Target, a DUF7344 domain-containing protein from Halobacteriales: MTEESGTPDRREGDSENTHVGAGGPQPLIDSVFEVLADWRRREVCQFFVEADAETATVAELAVLVAGCRPTAAPAGRSHGDLVDALAETHLPCLDRAGVVDYDPRSSTVRYRGQPTVEKWLEHVTAVDDRG

Starting design, a 70-residue minibinder: PSAAERAAIHAELRRLMRQMDELEDQMHDVRARIAAAGGEDPGLLARLRRLERRYRRKYRRFLENLKRLN

Predicted starting complex, target first:
């Protein structure tokens, strides 16, 4: 058994322990919280992270999100309603947070990634699973 | 929620995120020291458990405030 008493709380060269959340602009970080608040926005982020995908169309994302919780929709929203919600609300929210580049003219979404969203997405998803 | 309520929720979320980030850094360091000690240092294990409890309390508050944004 190896025993070691307390060690200084700093380590040289361990830059991954330095977070950037406090250094980011407050409006951007607030937008990250808005992203994390809605399950549809979380599902879009999860798709890009898990599939290691770089781009998608709004129509493709609508299919994905509809398949994640088909019985959770309170009104059984049509595919067209979800496309509209993504285009008008959710993708602009993700764009403001720096998670995606959303081009509404071409209905194309390019994933940029936002480290704070990616870090917290795993935690929020795990809580949803455990209830 | 109103614009003022959203701003208050955002401020609390920023505070909680900073506090959780600090706890994660501390837990990361303690986990590294436990590994270096062969996994059997009771003092380090007890410290890790205390940090984890503090983290869970703040995480619950973080999720509560996130829900208020909807």
């Amino acid at each position: 058994m190896t025993e070691e008493s307390g060690t200084p709380d700093r380590r040289e060269g361990d830059s991954e322990n330095t977070h950037v959340g406090a250094g980011g602009p407050q409006p951007l970080i607030d937008s990250v919280f808005e992203v994390l608040a809605d399950w549809r926005r979380r599902e879009v982020c999860q798709f890009f992270v898990e599939a290691d995908a770089e781009t998608a169309t709004v129509a493709e994302l609508a299919v994905l999100v509809a398949g994640c919780r088909p019985t959770a929709a309170p009104a059984g929203r049509s595919h067209g309603d979800l496309v509209d919600a993504l285009a008008e609300t959710h993708l602009p929210c993700l764009d403001r947070a720096g998670v995606v580049d959303y081009d509404p003219r071409s209905s194309t979404v390019r994933y940029r990634g936002q480290p704070t969203v990616e870090k917290w997405l795993e935690h929020v998803t795990a809580v949803d699973d455990r209830g | 929620p109103s614009a003022a309520e959203r701003a208050a929720i955002h401020a609390e979320l920023r505070r909680l995120m900073r506090q959780m980030d600090e706890l994660e850094d501390q837990m990361h360091d303690v986990r590294a020291r436990i590994a270096a000690a062969g996994g059997e240092d009771p003092g380090l294990l007890a410290r890790l458990r205390r940090l984890e409890r503090r983290y869970r309390r703040k995480y619950r508050r973080f999720l509560e405030n996130l829900k208020r944004l909807n």

The site lay mainly on two helical stretches of the target. One presented hydrophobic I29, F33, L36 and A37 beside acidic D30 and E34, and the other presented K119, W120, H123, V124 and V127. The binder laid two helices across this surface. All structures and outcomes here were computed, and no affinity was measured. Each variant was compared with its parent, the best design up to that point, and substitution positions always refer to the binder.

With F to W at position 62 introduced, predicted affinity fell sharply. On the binder's second helix, F62 had rested against target F33 and W120. The tryptophan kept W120 and reached target L36 and V124, but lost F33. The larger ring probably could not occupy the same place between the two aromatics.

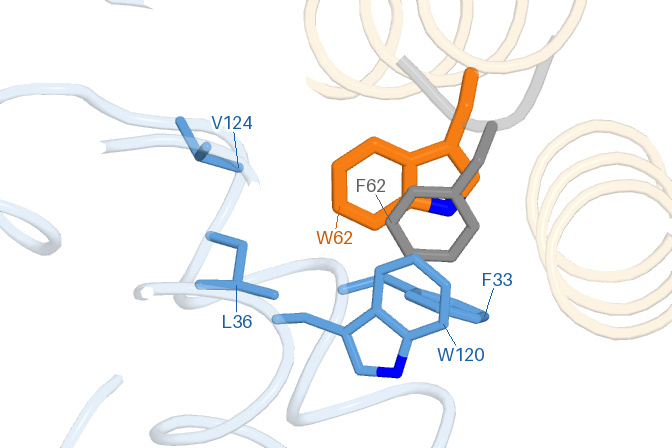
F to W at position 62 near target F33, L36, W120 and V124, with the old side chain gray, the new one orange and target residues blue. The close-ups each come from a single predicted structure, whose polar contacts are dashed; only those that persist from model to model count as bonds in the text.

For R to M at position 14, the computed call was that binding went far down. This first-helix arginine had formed a salt bridge with target D30 while lying against Q26, I29 and F33. The variant could not be placed reliably on the target. Methionine is long but uncharged, which suggests that nonpolar contact alone was not enough here.

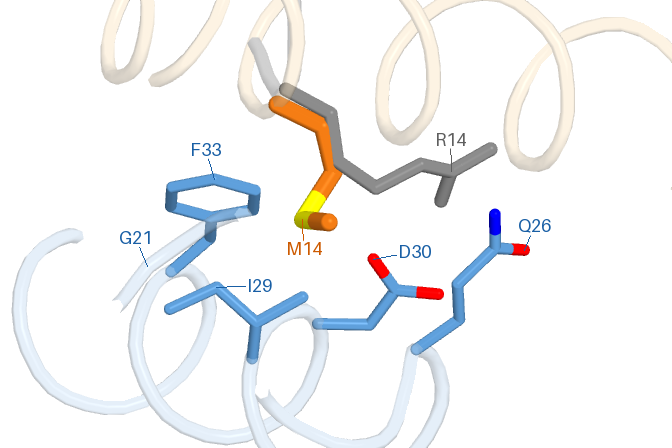
R to M at position 14, overlaid on the parent's pose, near target Q26, I29, D30 and F33.

For A to Y at position 37 with N to L at position 70, the predicted verdict was strongly unfavorable. Binder A37 had made no steady contact, whereas the terminal N70 had hydrogen-bonded to the backbone of target A37. A leucine side chain cannot make that bond, but no dependable complex emerged, and either substitution could have been responsible.

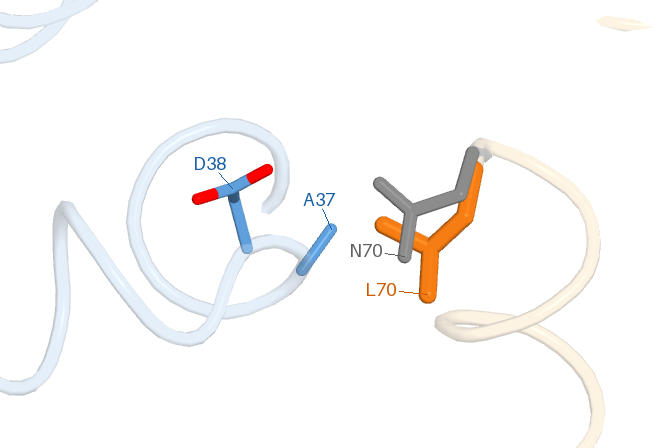
N to L at position 70, overlaid on the parent's pose, near target A37 and D38.

Adding R to N at position 14 and M to L at position 17 was expected to make binding much weaker. Binder M17 had spanned both halves of the site, touching target I29, F33, T116 and W120. Branched leucine may have lacked that reach, and asparagine could not replace the arginine's salt bridge to target D30. The binding geometry was left uncertain.

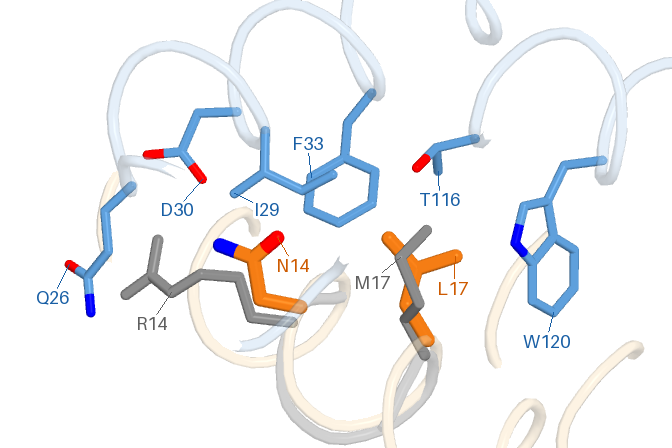
R to N at position 14 and M to L at position 17, overlaid on the parent's pose, near target I29, D30, F33 and W120.

With D to L at position 21, modelled affinity dropped steeply. The aspartate, on the first helix, had paired with target K119, and the variant found no convincing placement. Putting a hydrophobic group in a charged neighborhood may have mattered as much as losing that particular pairing.

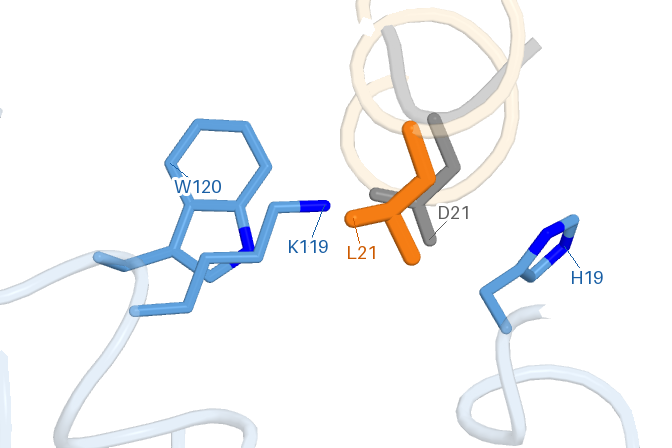
D to L at position 21, overlaid on the parent's pose, near target H19, K119 and W120.

The call for L to V at position 13 was a large decline in predicted binding. Binder L13 had leaned on target F33. Valine is shorter and less comfortable in a helix, and either property could have hurt, although there was no trustworthy structure to confirm this.

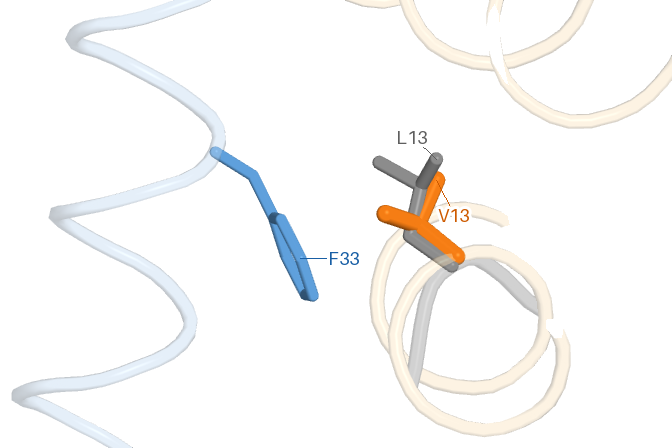
L to V at position 13, overlaid on the parent's pose, near target F33.

On R to N at position 14 with A to S at position 36, the computed verdict was heavily unfavorable. The complex was poorly defined. Binder A36 had had no steady partner on the target, so the likelier cause was losing the arginine's charge beside target D30 and its reach across I29 and F33.

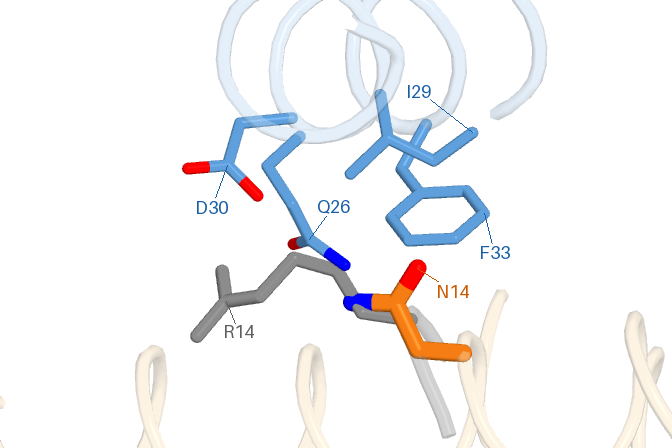
R to N at position 14 near target Q26, I29, D30 and F33.

Combining L to F at position 13 with L to I at position 63 was predicted to weaken binding greatly. Binder L13 had met target F33, and binder L63 had met target V124 and V127. Both replacements were still hydrophobic, which points to shape as the difficulty, but without a reliable model neither could be singled out.

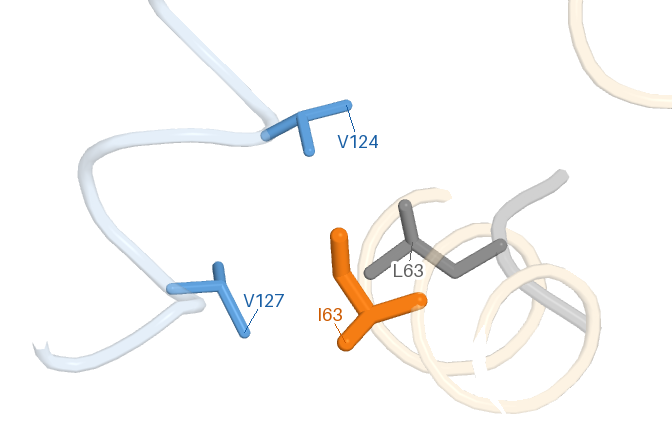
L to I at position 63 near target V124 and V127.

Once N to W at position 70 was introduced, predicted affinity fell a long way. The asparagine's hydrogen bond to the backbone of target A37 gave way to no clear arrangement at all. An indole was plausibly too bulky for a position so close to the target's main chain.

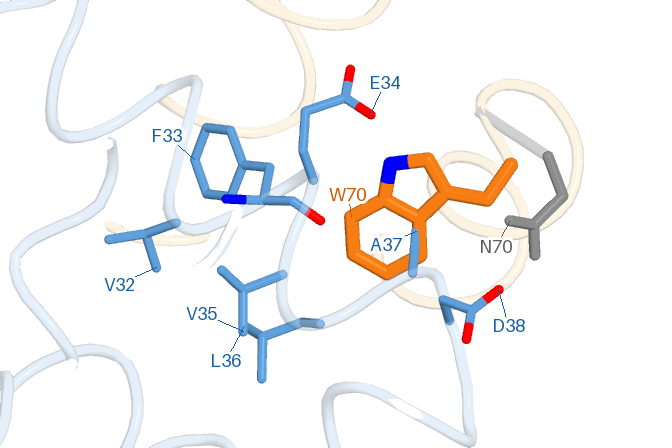
N to W at position 70, overlaid on the parent's pose, near target F33, L36, A37 and D38.

For R to D at position 6 with R to P at position 33, the call was that modelled binding went sharply down. Binder R6 had formed a salt bridge with target E34, which an aspartate would tend to repel. Binder R33 had made no steady contact, but proline there could have disrupted the first helix. The variant's placement was unresolved, and both explanations remained open.

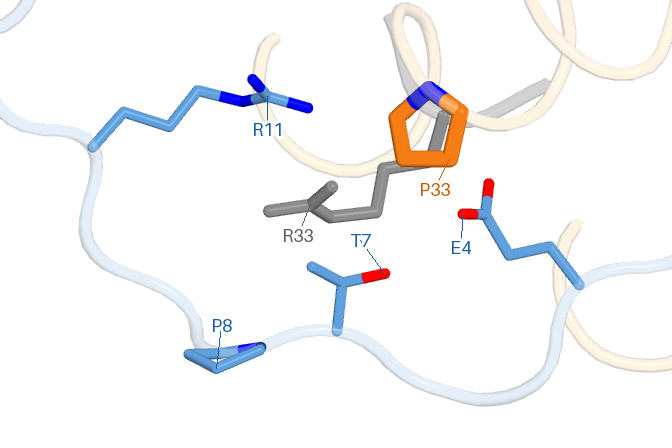
R to P at position 33, overlaid on the parent's pose, with target E4, T7, P8 and R11.

For R to N at position 6 alone, the predicted verdict was strongly unfavorable. No well-defined complex formed in the model. Since asparagine is neutral, giving up the long, positive partner of target E34 appeared costly even without added repulsion.

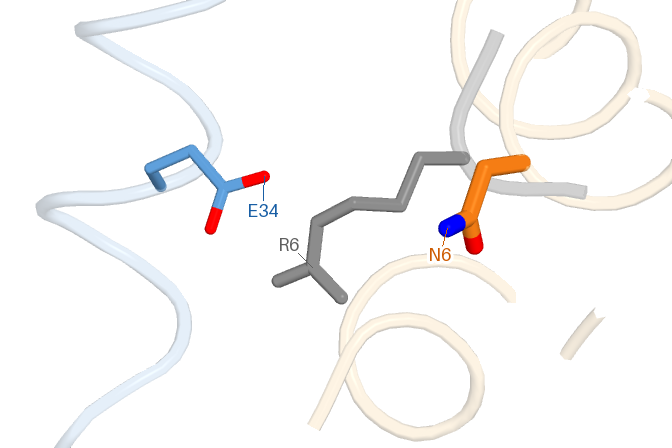
R to N at position 6, overlaid on the parent's pose, near target E34.

Adding Y to F at position 55 was expected to make binding tighter, and this variant became the parent. The tyrosine, on the second helix, had only grazed target W120 and H123, and the phenylalanine made no steady contact. The binder shifted, and its F62 lost touch with target W120. These contacts did not explain why removing a hydroxyl helped.

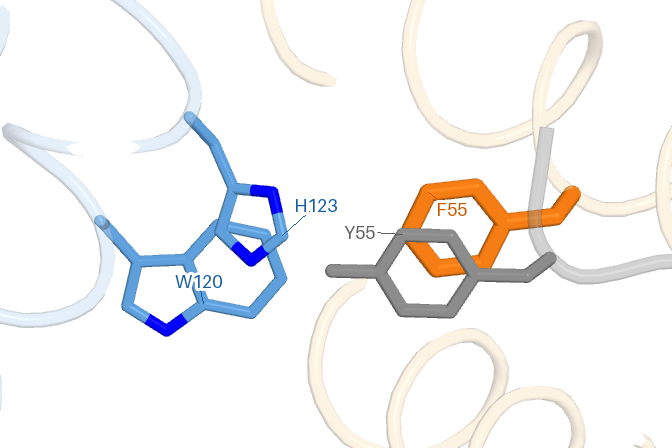
Y to F at position 55 near target W120 and H123.

With Y to A at position 59 and N to T at position 70 introduced, predicted affinity rose, and both were carried forward. Binder Y59 had touched target W120, H123 and V127 and hydrogen-bonded to the backbone of H123 and V124, whereas alanine kept only V127. At position 70, threonine traded the backbone hydrogen bond for packing against target A37 and D38.

The binder shifted again, bringing its M20, R60 and F62 against target H123, V127 and W120, respectively, while its M17 left target T116 and its L69 left target E34. Removing the large ring may have let neighboring side chains settle onto the target, but neither substitution was tested alone.

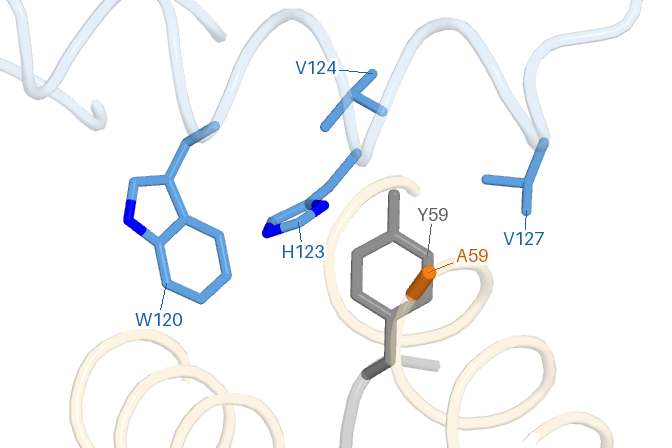
Y to A at position 59 near target W120, H123, V124 and V127.

The call for D to E at position 21 was that computed binding stayed about flat, so the parent was kept. The glutamate gave up the salt bridge to target K119, instead touching target G21, A22 and W120 and hydrogen-bonding to the A22 backbone. Binder E24 also gained a hydrogen bond to target H123. The gains may have offset the loss, in contrast to the earlier result with leucine.

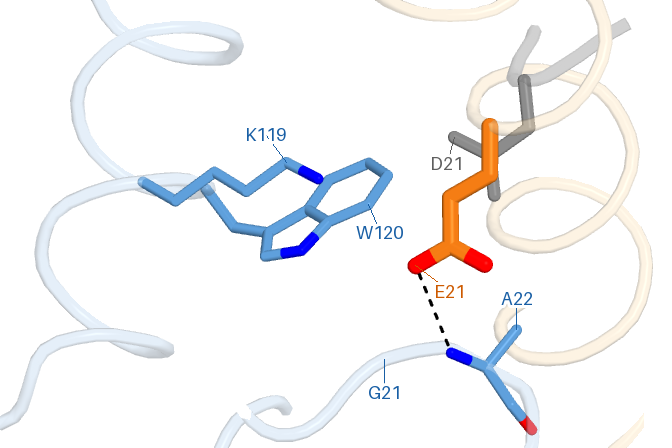
D to E at position 21 near target G21, A22, K119 and W120.

On L to S at position 13 with R to N at position 14, the modelled verdict was very unfavorable. Serine still touched target F33, but asparagine lost target D30 and F33 and merely brushed I29. Binder R6 lost its salt bridge to target E34, and binder H10 lost its hydrogen bond to E34 and its contact with D30. The damage thus seemed to spread through the neighboring polar network.

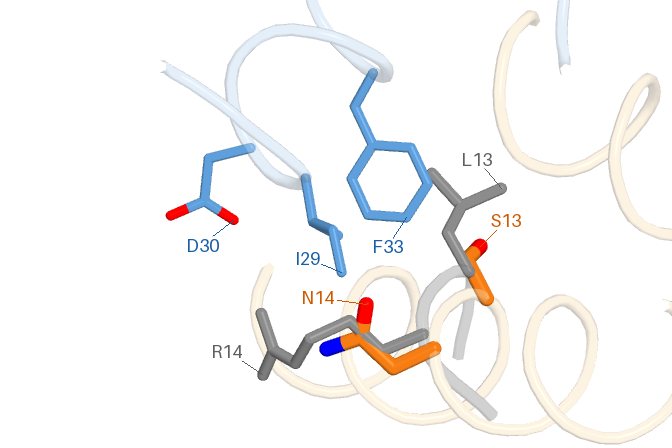
L to S at position 13 and R to N at position 14 near target I29, D30 and F33.

Adding H to D at position 10 and L to A at position 63 was predicted to make binding far weaker. Where histidine had hydrogen-bonded to target E34, aspartate put a negative charge near target D30, and binder R6 lost its salt bridge. Alanine scarcely reached target V124, V127 and D128, which leucine had covered. Repulsion and lost packing probably both contributed, despite a new salt bridge from binder K67 to target D128.

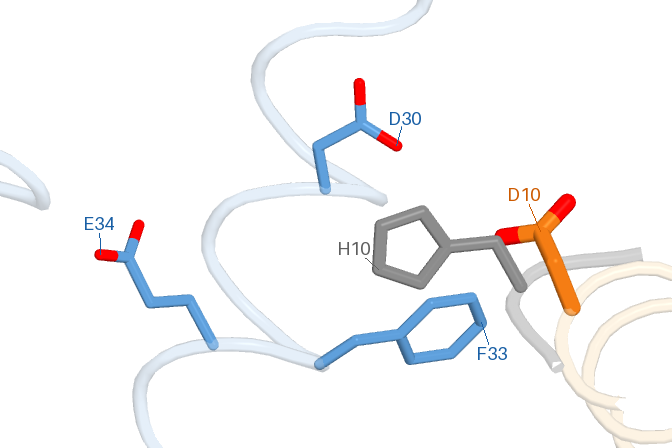
H to D at position 10 near target D30, F33 and E34.

The best design overall carried Y to F at position 55, Y to A at position 59 and N to T at position 70. It was predicted to bind far better than the start, with a confidently modelled interface in which its F55 lay against target H123.

Final sequence: PSAAERAAIHAELRRLMRQMDELEDQMHDVRARIAAAGGEDPGLLARLRRLERRFRRKARRFLENLKRLT

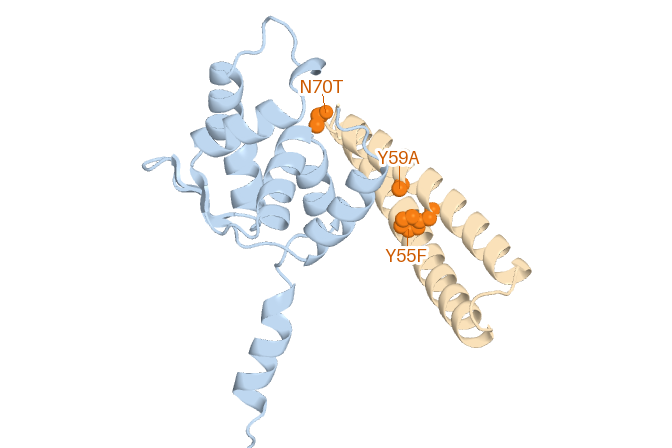
The whole final complex, with the target pale blue, the binder pale orange and the side chains that differ from the start as orange spheres.

The predictions favored a binder that met the target's acidic D30 and E34 with arginines at positions 14 and 6, with H10 between them. They also favored hydrophobic cover of target F33 by binder L13, M17, F62, L66 and L69, extending through binder M20 and L63 to target W120, V124 and V127. Size mattered, since leucine outranked valine at 13 and phenylalanine outranked tryptophan at 62. Either acidic residue served at 21, phenylalanine was preferred to tyrosine at 55, and alanine at 59 and threonine at 70 were favored as a pair. The predictions argued against neutralizing either arginine, putting leucine at 21 or placing a bulky residue at 70, and, less directly, against adding negative charge opposite target D30 and E34.